# Shaping a nanobody against a DUF4304 protein

The target is a bacterial DUF4304 domain-containing protein: MPALSEYTNVYDTALSILEQKGFQVWFNKKLEVYCAEKDGWDFMANSPCALLGVVAIYEHKQPEKYEEYWWRERRHQDLYGNLPDTPRPYTSVVARPR

The starting nanobody, numbered sequentially along its chain, is: QVQLQESGGGLVQAGGSLRLSCAVSGSDFNLLRVDWYRQAPGKQRELVASLILETRTYYADSVKGRFTITRDNAKNTVYLQMNSLKPEDTAVYYCHALVKLKDRGGAMVDYWGQGTQVTVSS

Backbone model:
Amino acid sequence: MPALSEYTNVYDTALSILEQKGFQVWFNKKLEVYCAEKDGWDFMANSPCALLGVVAIYEHKQPEKYEEYWWRERRHQDLYGNLPDTPRPYTSVVARPR
Amino acid sequence: QVQLQESGGGLVQAGGSLRLSCAVSGSDFNLLRVDWYRQAPGKQRELVASLILETRTYYADSVKGRFTITRDNAKNTVYLQMNSLKPEDTAVYYCHALVKLKDRGGAMVDYWGQGTQVTVSS
Repeated sequence: MPALSEYTNVYDTALSILEQKGFQVWFNKKLEVYCAEKDGWDFMANSPCALLGVVAIYEHKQPEKYEEYWWRERRHQDLYGNLPDTPRPYTSVVARPR
Repeated sequence: QVQLQESGGGLVQAGGSLRLSCAVSGSDFNLLRVDWYRQAPGKQRELVASLILETRTYYADSVKGRFTITRDNAKNTVYLQMNSLKPEDTAVYYCHALVKLKDRGGAMVDYWGQGTQVTVSS
């Protein structure tokens, strides 16, 4: 069992984090997307957790102005297409003493 | 499947008008965003206008007040009305659409058009 999984019960926490970061958040009911905006920077995603994920890219890059592909890494690799099926060995914190 | 169909490019005199169309067709999708880009010879492609979540608009400073992006509420067709055209508006104009595919677990996918030439003569 992992320490946390993306269940709907965590969505209030994800939205709260976005609000604490200064984002306004909403759900566009017609288009069924979760949306966030701060200082003209806007984002949309399929879940509150995914929304927090795209905001994390924005926070990592810290762009000053919009440019095409502002979110890309310079040394782009196909990490998404080459993920391993299994991890290197580890011990979950769930299995450790408190 | 989703398909993009651009139309409306052509040759026009300076001061004239053109209306570009971007029809996004297919089944089981929501149209989240449509952008118009343009690329003049020897220049980098630039964002010209966007329609986001059906209501929010963006315009590049070079076209603000002259170009208007709108949507036909009955269709997934987005228009770029280009007024007071100048020779510096000459470029290939590309439609770019972001969609949410209802039958693919809500996947967000983007599509590019093939481009349509706009030529503004003096």

All structures and binding effects described here come from computed models, and none is measured.

## The binder's loops around target L31, V33 and M44

Round 1 makes a swap in each of the binder's CDR loops: L32V, L53K and K100R. L32 in CDR1 rests against target L31, V33 and M44, and L53 in CDR2 against target L31 and M44. K100 in CDR3 hydrogen-bonds to target N46 and the backbone of target E32. For this variant, the predicted affinity declines sharply. No reliable bound structure emerges, and the effects of the swaps cannot be separated. The starting sequence remains the working design.

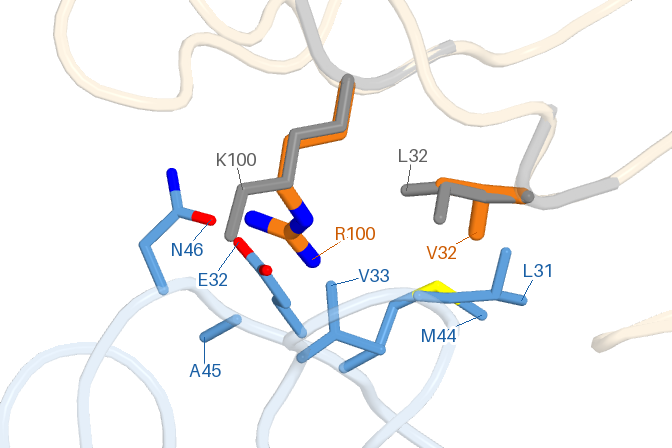
K100R and L32V overlaid on the earlier pose near target L31, E32, V33 and M44, with old side chains gray, new ones orange and target residues blue. In every panel, a dashed line is a polar contact in that particular model; the description keeps to bonds found in a majority of the models.

Round 2 tries K100R alone, replacing the lysine that bonds to target E32 and N46. If this swap is applied, binding is expected to go down steeply, and the binder's placement becomes uncertain. Arginine keeps the positive charge, so its broad, flat tip may simply fit poorly where lysine's compact amine reaches the target backbone.

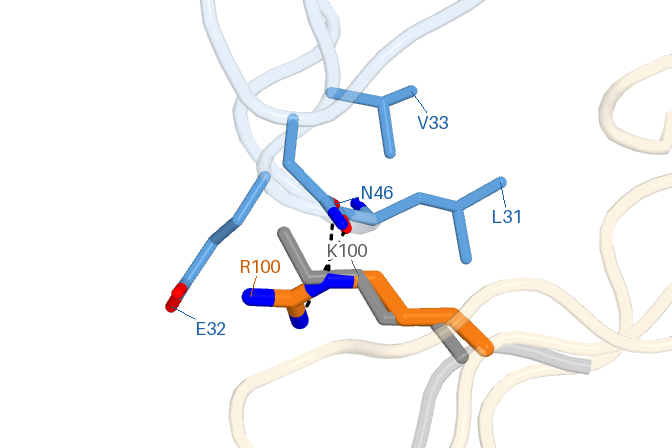
K100R beside target L31, E32, V33 and N46.

Round 3 makes E54Y in CDR2, where the glutamate lies against target K30 and L31 and forms a salt bridge with that lysine. In this variant, the binder's modelled hold on the target is much weaker. There is no dependable pose to inspect, but a neutral tyrosine cannot keep the charge pairing, which is a likely cost.

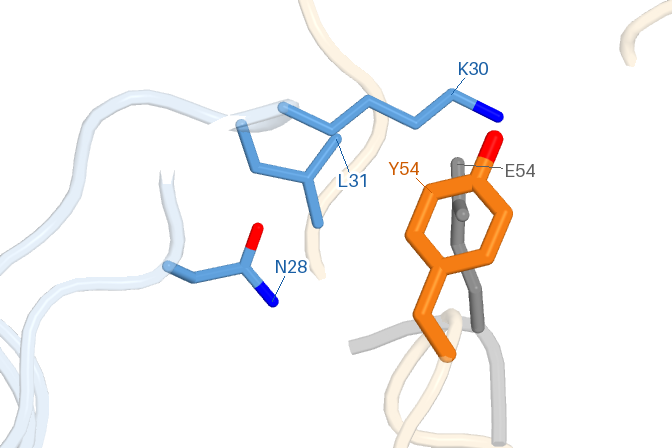
E54Y overlaid on the earlier pose near target N28, K30 and L31.

Round 4 combines I52V and R56K in CDR2 with M108E in CDR3. I52 grazes target D42 and M44, R56 grazes target W26, E37 and D42, and M108 sits against target V33, A45 and N46. The variant is predicted to show far weaker binding than the working design. Its pose is unresolved. A charge beside the nonpolar target V33 and A45 could be costly, though M108E is not tested alone.

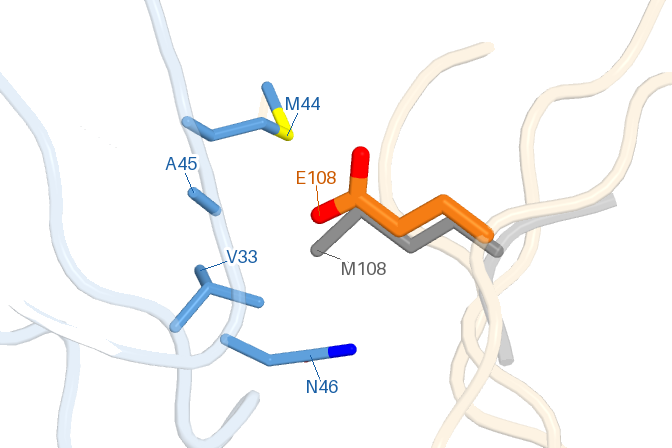
M108E overlaid on the earlier pose near target V33, M44, A45 and N46.

Round 5 makes L32A, shortening the CDR1 leucine that touches target L31, V33 and M44. On this prediction, the swap would make binding weaker. The new contacts are uncertain, but alanine's methyl group probably covers too little of this hydrophobic patch.

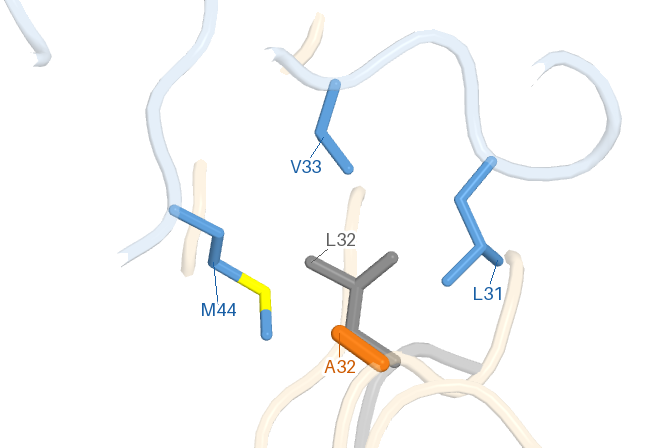
L32A beside target L31, V33 and M44.

Round 6 joins L32M, on the same patch, with L98T and G106N in CDR3. L98 only brushes target M44, while the backbone of G106 hydrogen-bonds to target N46. For this binder, the combination greatly hinders predicted binding. With no trustworthy structure, the contacts cannot say which swap is responsible.

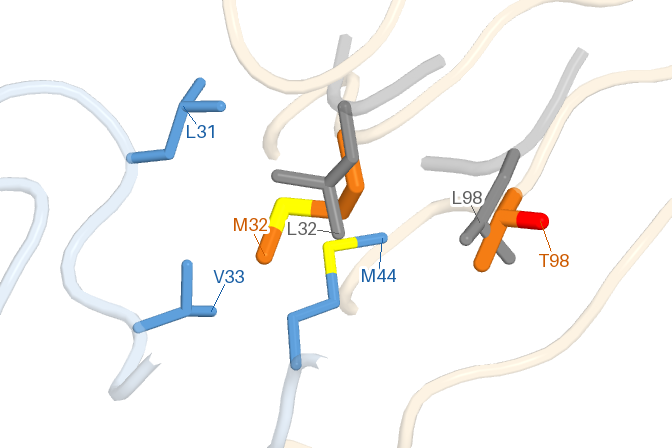
L32M and L98T beside target L31, V33 and M44.

Round 7 brings together L32T, I52H and K100L. L32 lies on the hydrophobic patch, I52 skims target D42 and M44, and K100 bonds to target E32 and N46. For this variant, the computed affinity declines steeply, and no clear pose is found. Leucine cannot make lysine's side-chain hydrogen bonds, and threonine offers less nonpolar surface than leucine. Either could matter, as could the histidine.

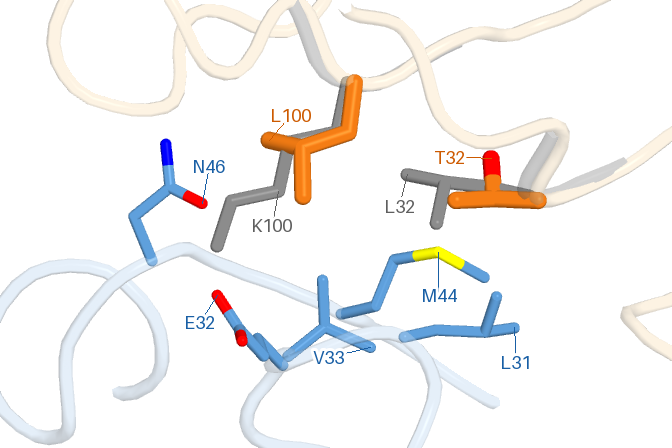
L32T and K100L overlaid on the earlier pose near target L31, E32, V33, M44 and N46.

## CDR3 and its partners near target M44 and N46

Round 8 tests L32M, L98W and M108N. L32 covers the hydrophobic patch, L98 just reaches target M44, and M108 meets target V33, A45 and N46. If these swaps are applied, predicted binding goes down a long way. The pose is unreliable, so crowding by tryptophan and lost packing at binder position 108 are only possibilities.

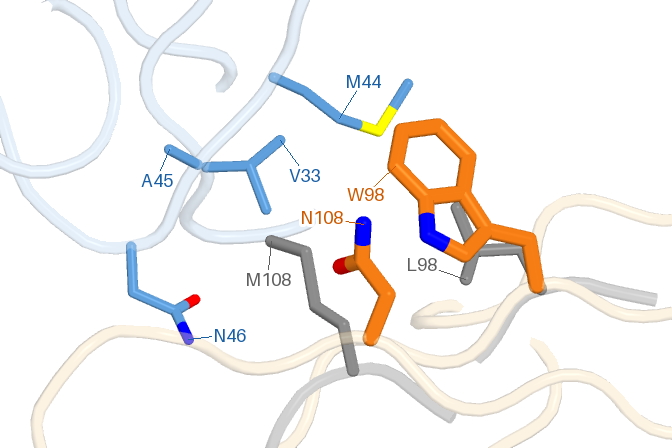
M108N and L98W overlaid on the earlier pose near target V33, M44, A45 and N46.

Round 9 takes G106N alone, at the glycine whose backbone bonds to target N46. In this variant, the binder's predicted hold on the target is stronger. N106 keeps the backbone bond, while binder K100 trades its bond to target N46 for one to the backbone of target L31. Asparagine is less flexible than glycine and may settle CDR3 into a more suitable shape. G106N joins the working design, a reminder that a useful swap can hide in an unfavorable group such as that of round 6.

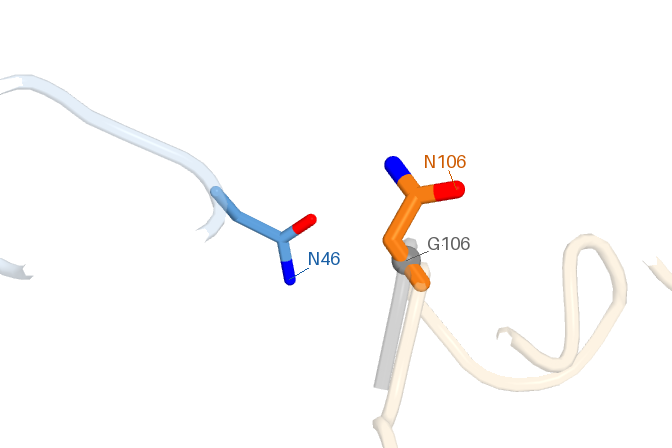
G106N beside target N46.

Round 10 adds N30L and L31I in CDR1, together with K100R. Binder N30 rests on target L31, which the binder's own L31 only grazes, and K100 now bonds to the backbone of target L31 and E32. The variant is expected to bind far more weakly than the working design. No firm pose results. K100R is a plausible cause given round 2, though the CDR1 swaps may contribute.

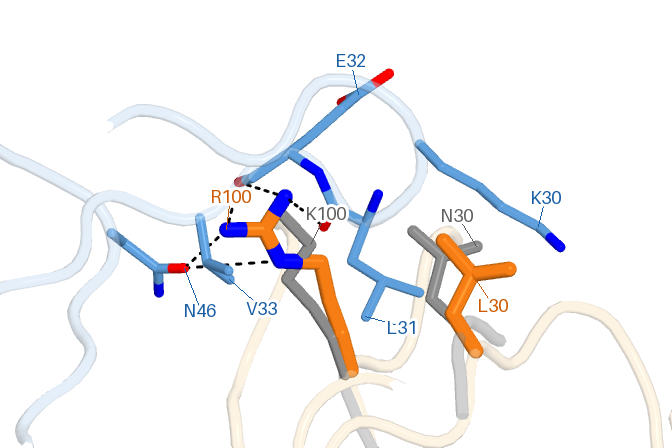
K100R and N30L beside target K30, L31, E32, V33 and N46.

Round 11 makes L98N, at the CDR3 leucine that lightly touches target M44. On this prediction, the swap would make binding much weaker, and the binder has no settled placement. So faint a contact does not explain so large a loss. Perhaps asparagine's amide lacks a partner here or disturbs the loop.

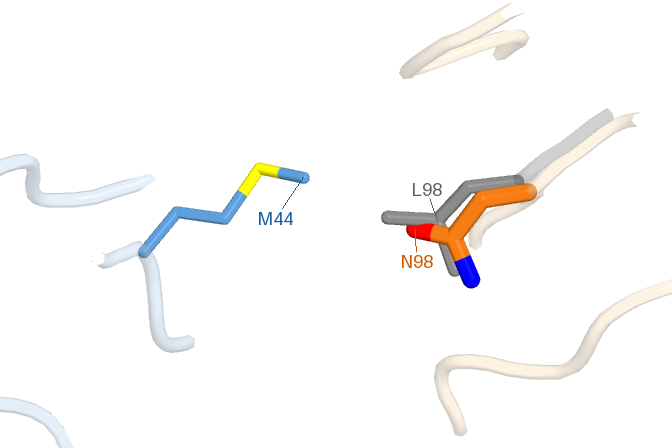
L98N beside target M44.

Round 12 combines the binder swaps L31F, L32F and L98I. The old leucines respectively graze target L31, cover the hydrophobic patch and brush target M44. For this binder, the set severely hinders modelled binding and leaves the pose undetermined. All the replacements are hydrophobic, which suggests a problem of size or shape without identifying where.

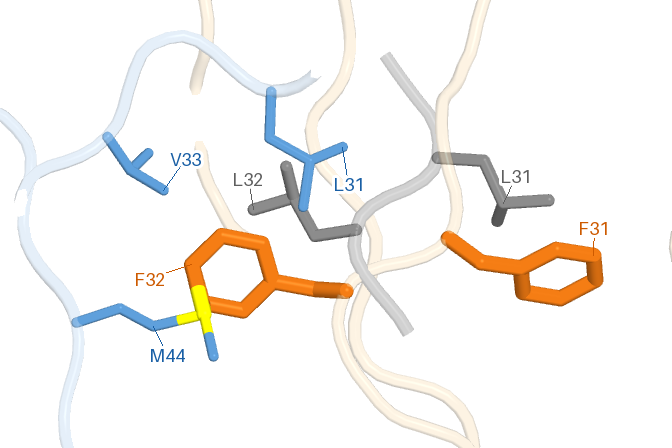
Binder L32F and L31F beside target L31, V33 and M44.

## CDR1 and CDR2 along the target's K30–L31 loop

Round 13 makes L53F, at the CDR2 leucine lying against target L31 and M44. For this variant, the predicted affinity declines sharply. F53 keeps target M44 and reaches target C35 but leaves target L31, and binder L32 loses its packing against target V33. The rigid ring may shift the neighboring contacts as it makes room for itself.

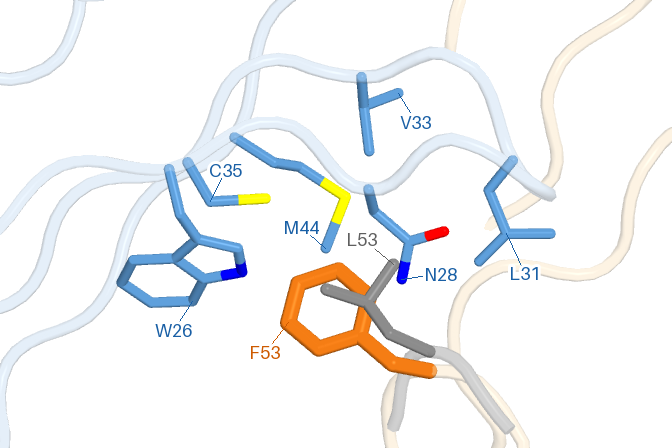
L53F among target W26, N28, L31, V33, C35 and M44.

Round 14 tries N30H in CDR1, where asparagine leans on target L31. If this swap is applied, binding is expected to stay about flat. H30 keeps that contact, binder K100 regains its bond to target N46, and binder K102 forms a salt bridge with target E32. Such polar contacts may only repay the cost of shedding water. The working design keeps N30.

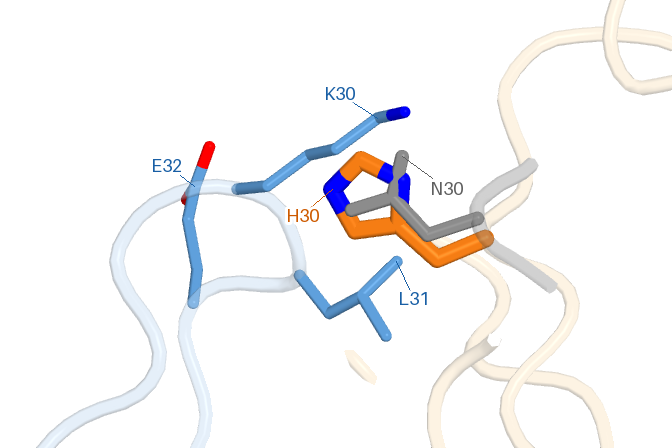
N30H beside target K30, L31 and E32.

Round 15 makes L53R, again replacing the leucine that touches target L31 and M44. In this variant, the binder's computed hold on the target is far weaker. No credible pose appears, but a long, charged side chain is probably hard to accommodate among these nonpolar neighbors.

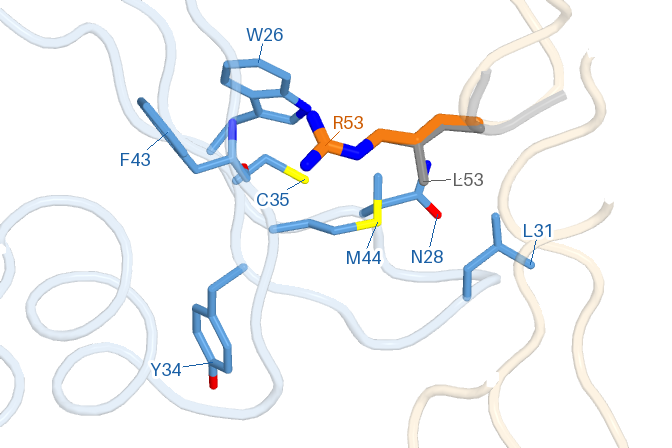
L53R overlaid on the earlier pose near target W26, N28, L31, C35 and M44.

Round 16 revisits E54Y, now with N106 in place. The glutamate still contacts target K30 and L31 and pairs with the lysine's charge. The variant is predicted to show weaker binding than the working design, a milder drop than in round 3. Y54 touches both target residues, and binder M108 gains contact with target M44, but the salt bridge is gone. Packing apparently does not make up for it.

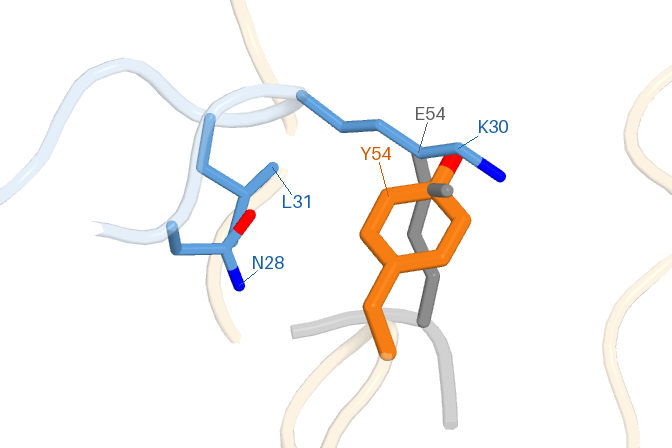
E54Y beside target N28, K30 and L31.

Round 17 combines L31I in CDR1, L53Q in CDR2 and L98G in CDR3. Binder L31 grazes target L31, L53 sits against target L31 and M44, and L98 brushes target M44. On this prediction, the swaps would make binding much stronger, and all three enter the working design.

Q53 keeps leucine's contacts, adds target C35 and hydrogen-bonds to target N28. I31 still only skims the target, and G98 has no lasting contact. Elsewhere, binder R33 and L47 now meet target Y66, and binder Y37 meets target E68, while binder L32 lets go of target V33 and binder E54 of target L31. Glutamine may suit its site by being slender, uncharged and able to hydrogen-bond, and removing the side chain at binder position 98 may let the framework come closer. No swap is isolated, so the credit belongs to the set.

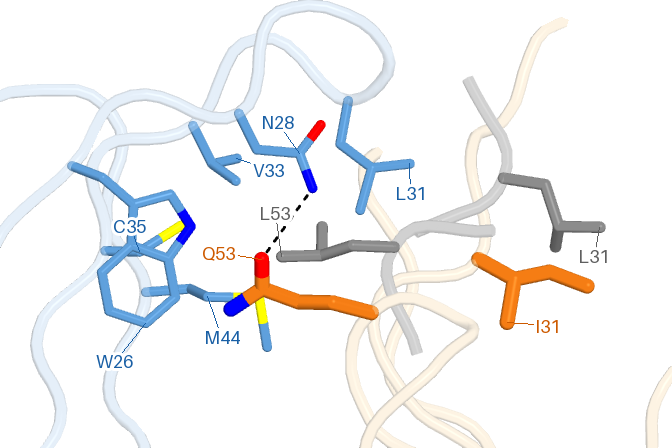
Binder L53Q and L31I among target W26, N28, L31, V33, C35 and M44.

## The whole interface

The best design carries L31I, L53Q, L98G and G106N. Its interface is modelled with confidence, and it is predicted to bind far more strongly than the start.

Its sequence is: QVQLQESGGGLVQAGGSLRLSCAVSGSDFNILRVDWYRQAPGKQRELVASLIQETRTYYADSVKGRFTITRDNAKNTVYLQMNSLKPEDTAVYYCHAGVKLKDRGNAMVDYWGQGTQVTVSS

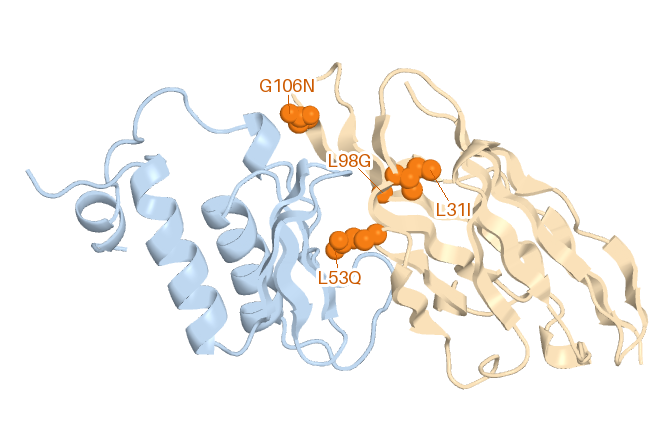
The final complex, with the target pale blue, the binder pale orange and the side chains that differ from the start as orange spheres.

The predictions favor a binder that covers target L31, V33, M44 and A45 with medium-sized nonpolar side chains, here L32 and M108. Around that patch they favor specific polar partners: binder Q53 for target N28, an acidic residue at binder position 54 for target K30, and lysine at binder position 100 for the backbone of target L31 and E32. Asparagine is preferred to glycine at binder position 106, whose backbone bonds to target N46.

The modelled interface also extends beyond this center. Binder R56 pairs with target D42, and binder R33, Y37, R45, L47, D110 and W112 engage the target loop bearing Y66, E68 and Y69, although none of these binder positions is tested alone.

On the binder, the predictions disfavor alanine at 32, phenylalanine or arginine at 53, tyrosine at 54, asparagine at 98 and even the seemingly conservative arginine at 100. They support I31, Q53 and G98 as a group, with N106 in place.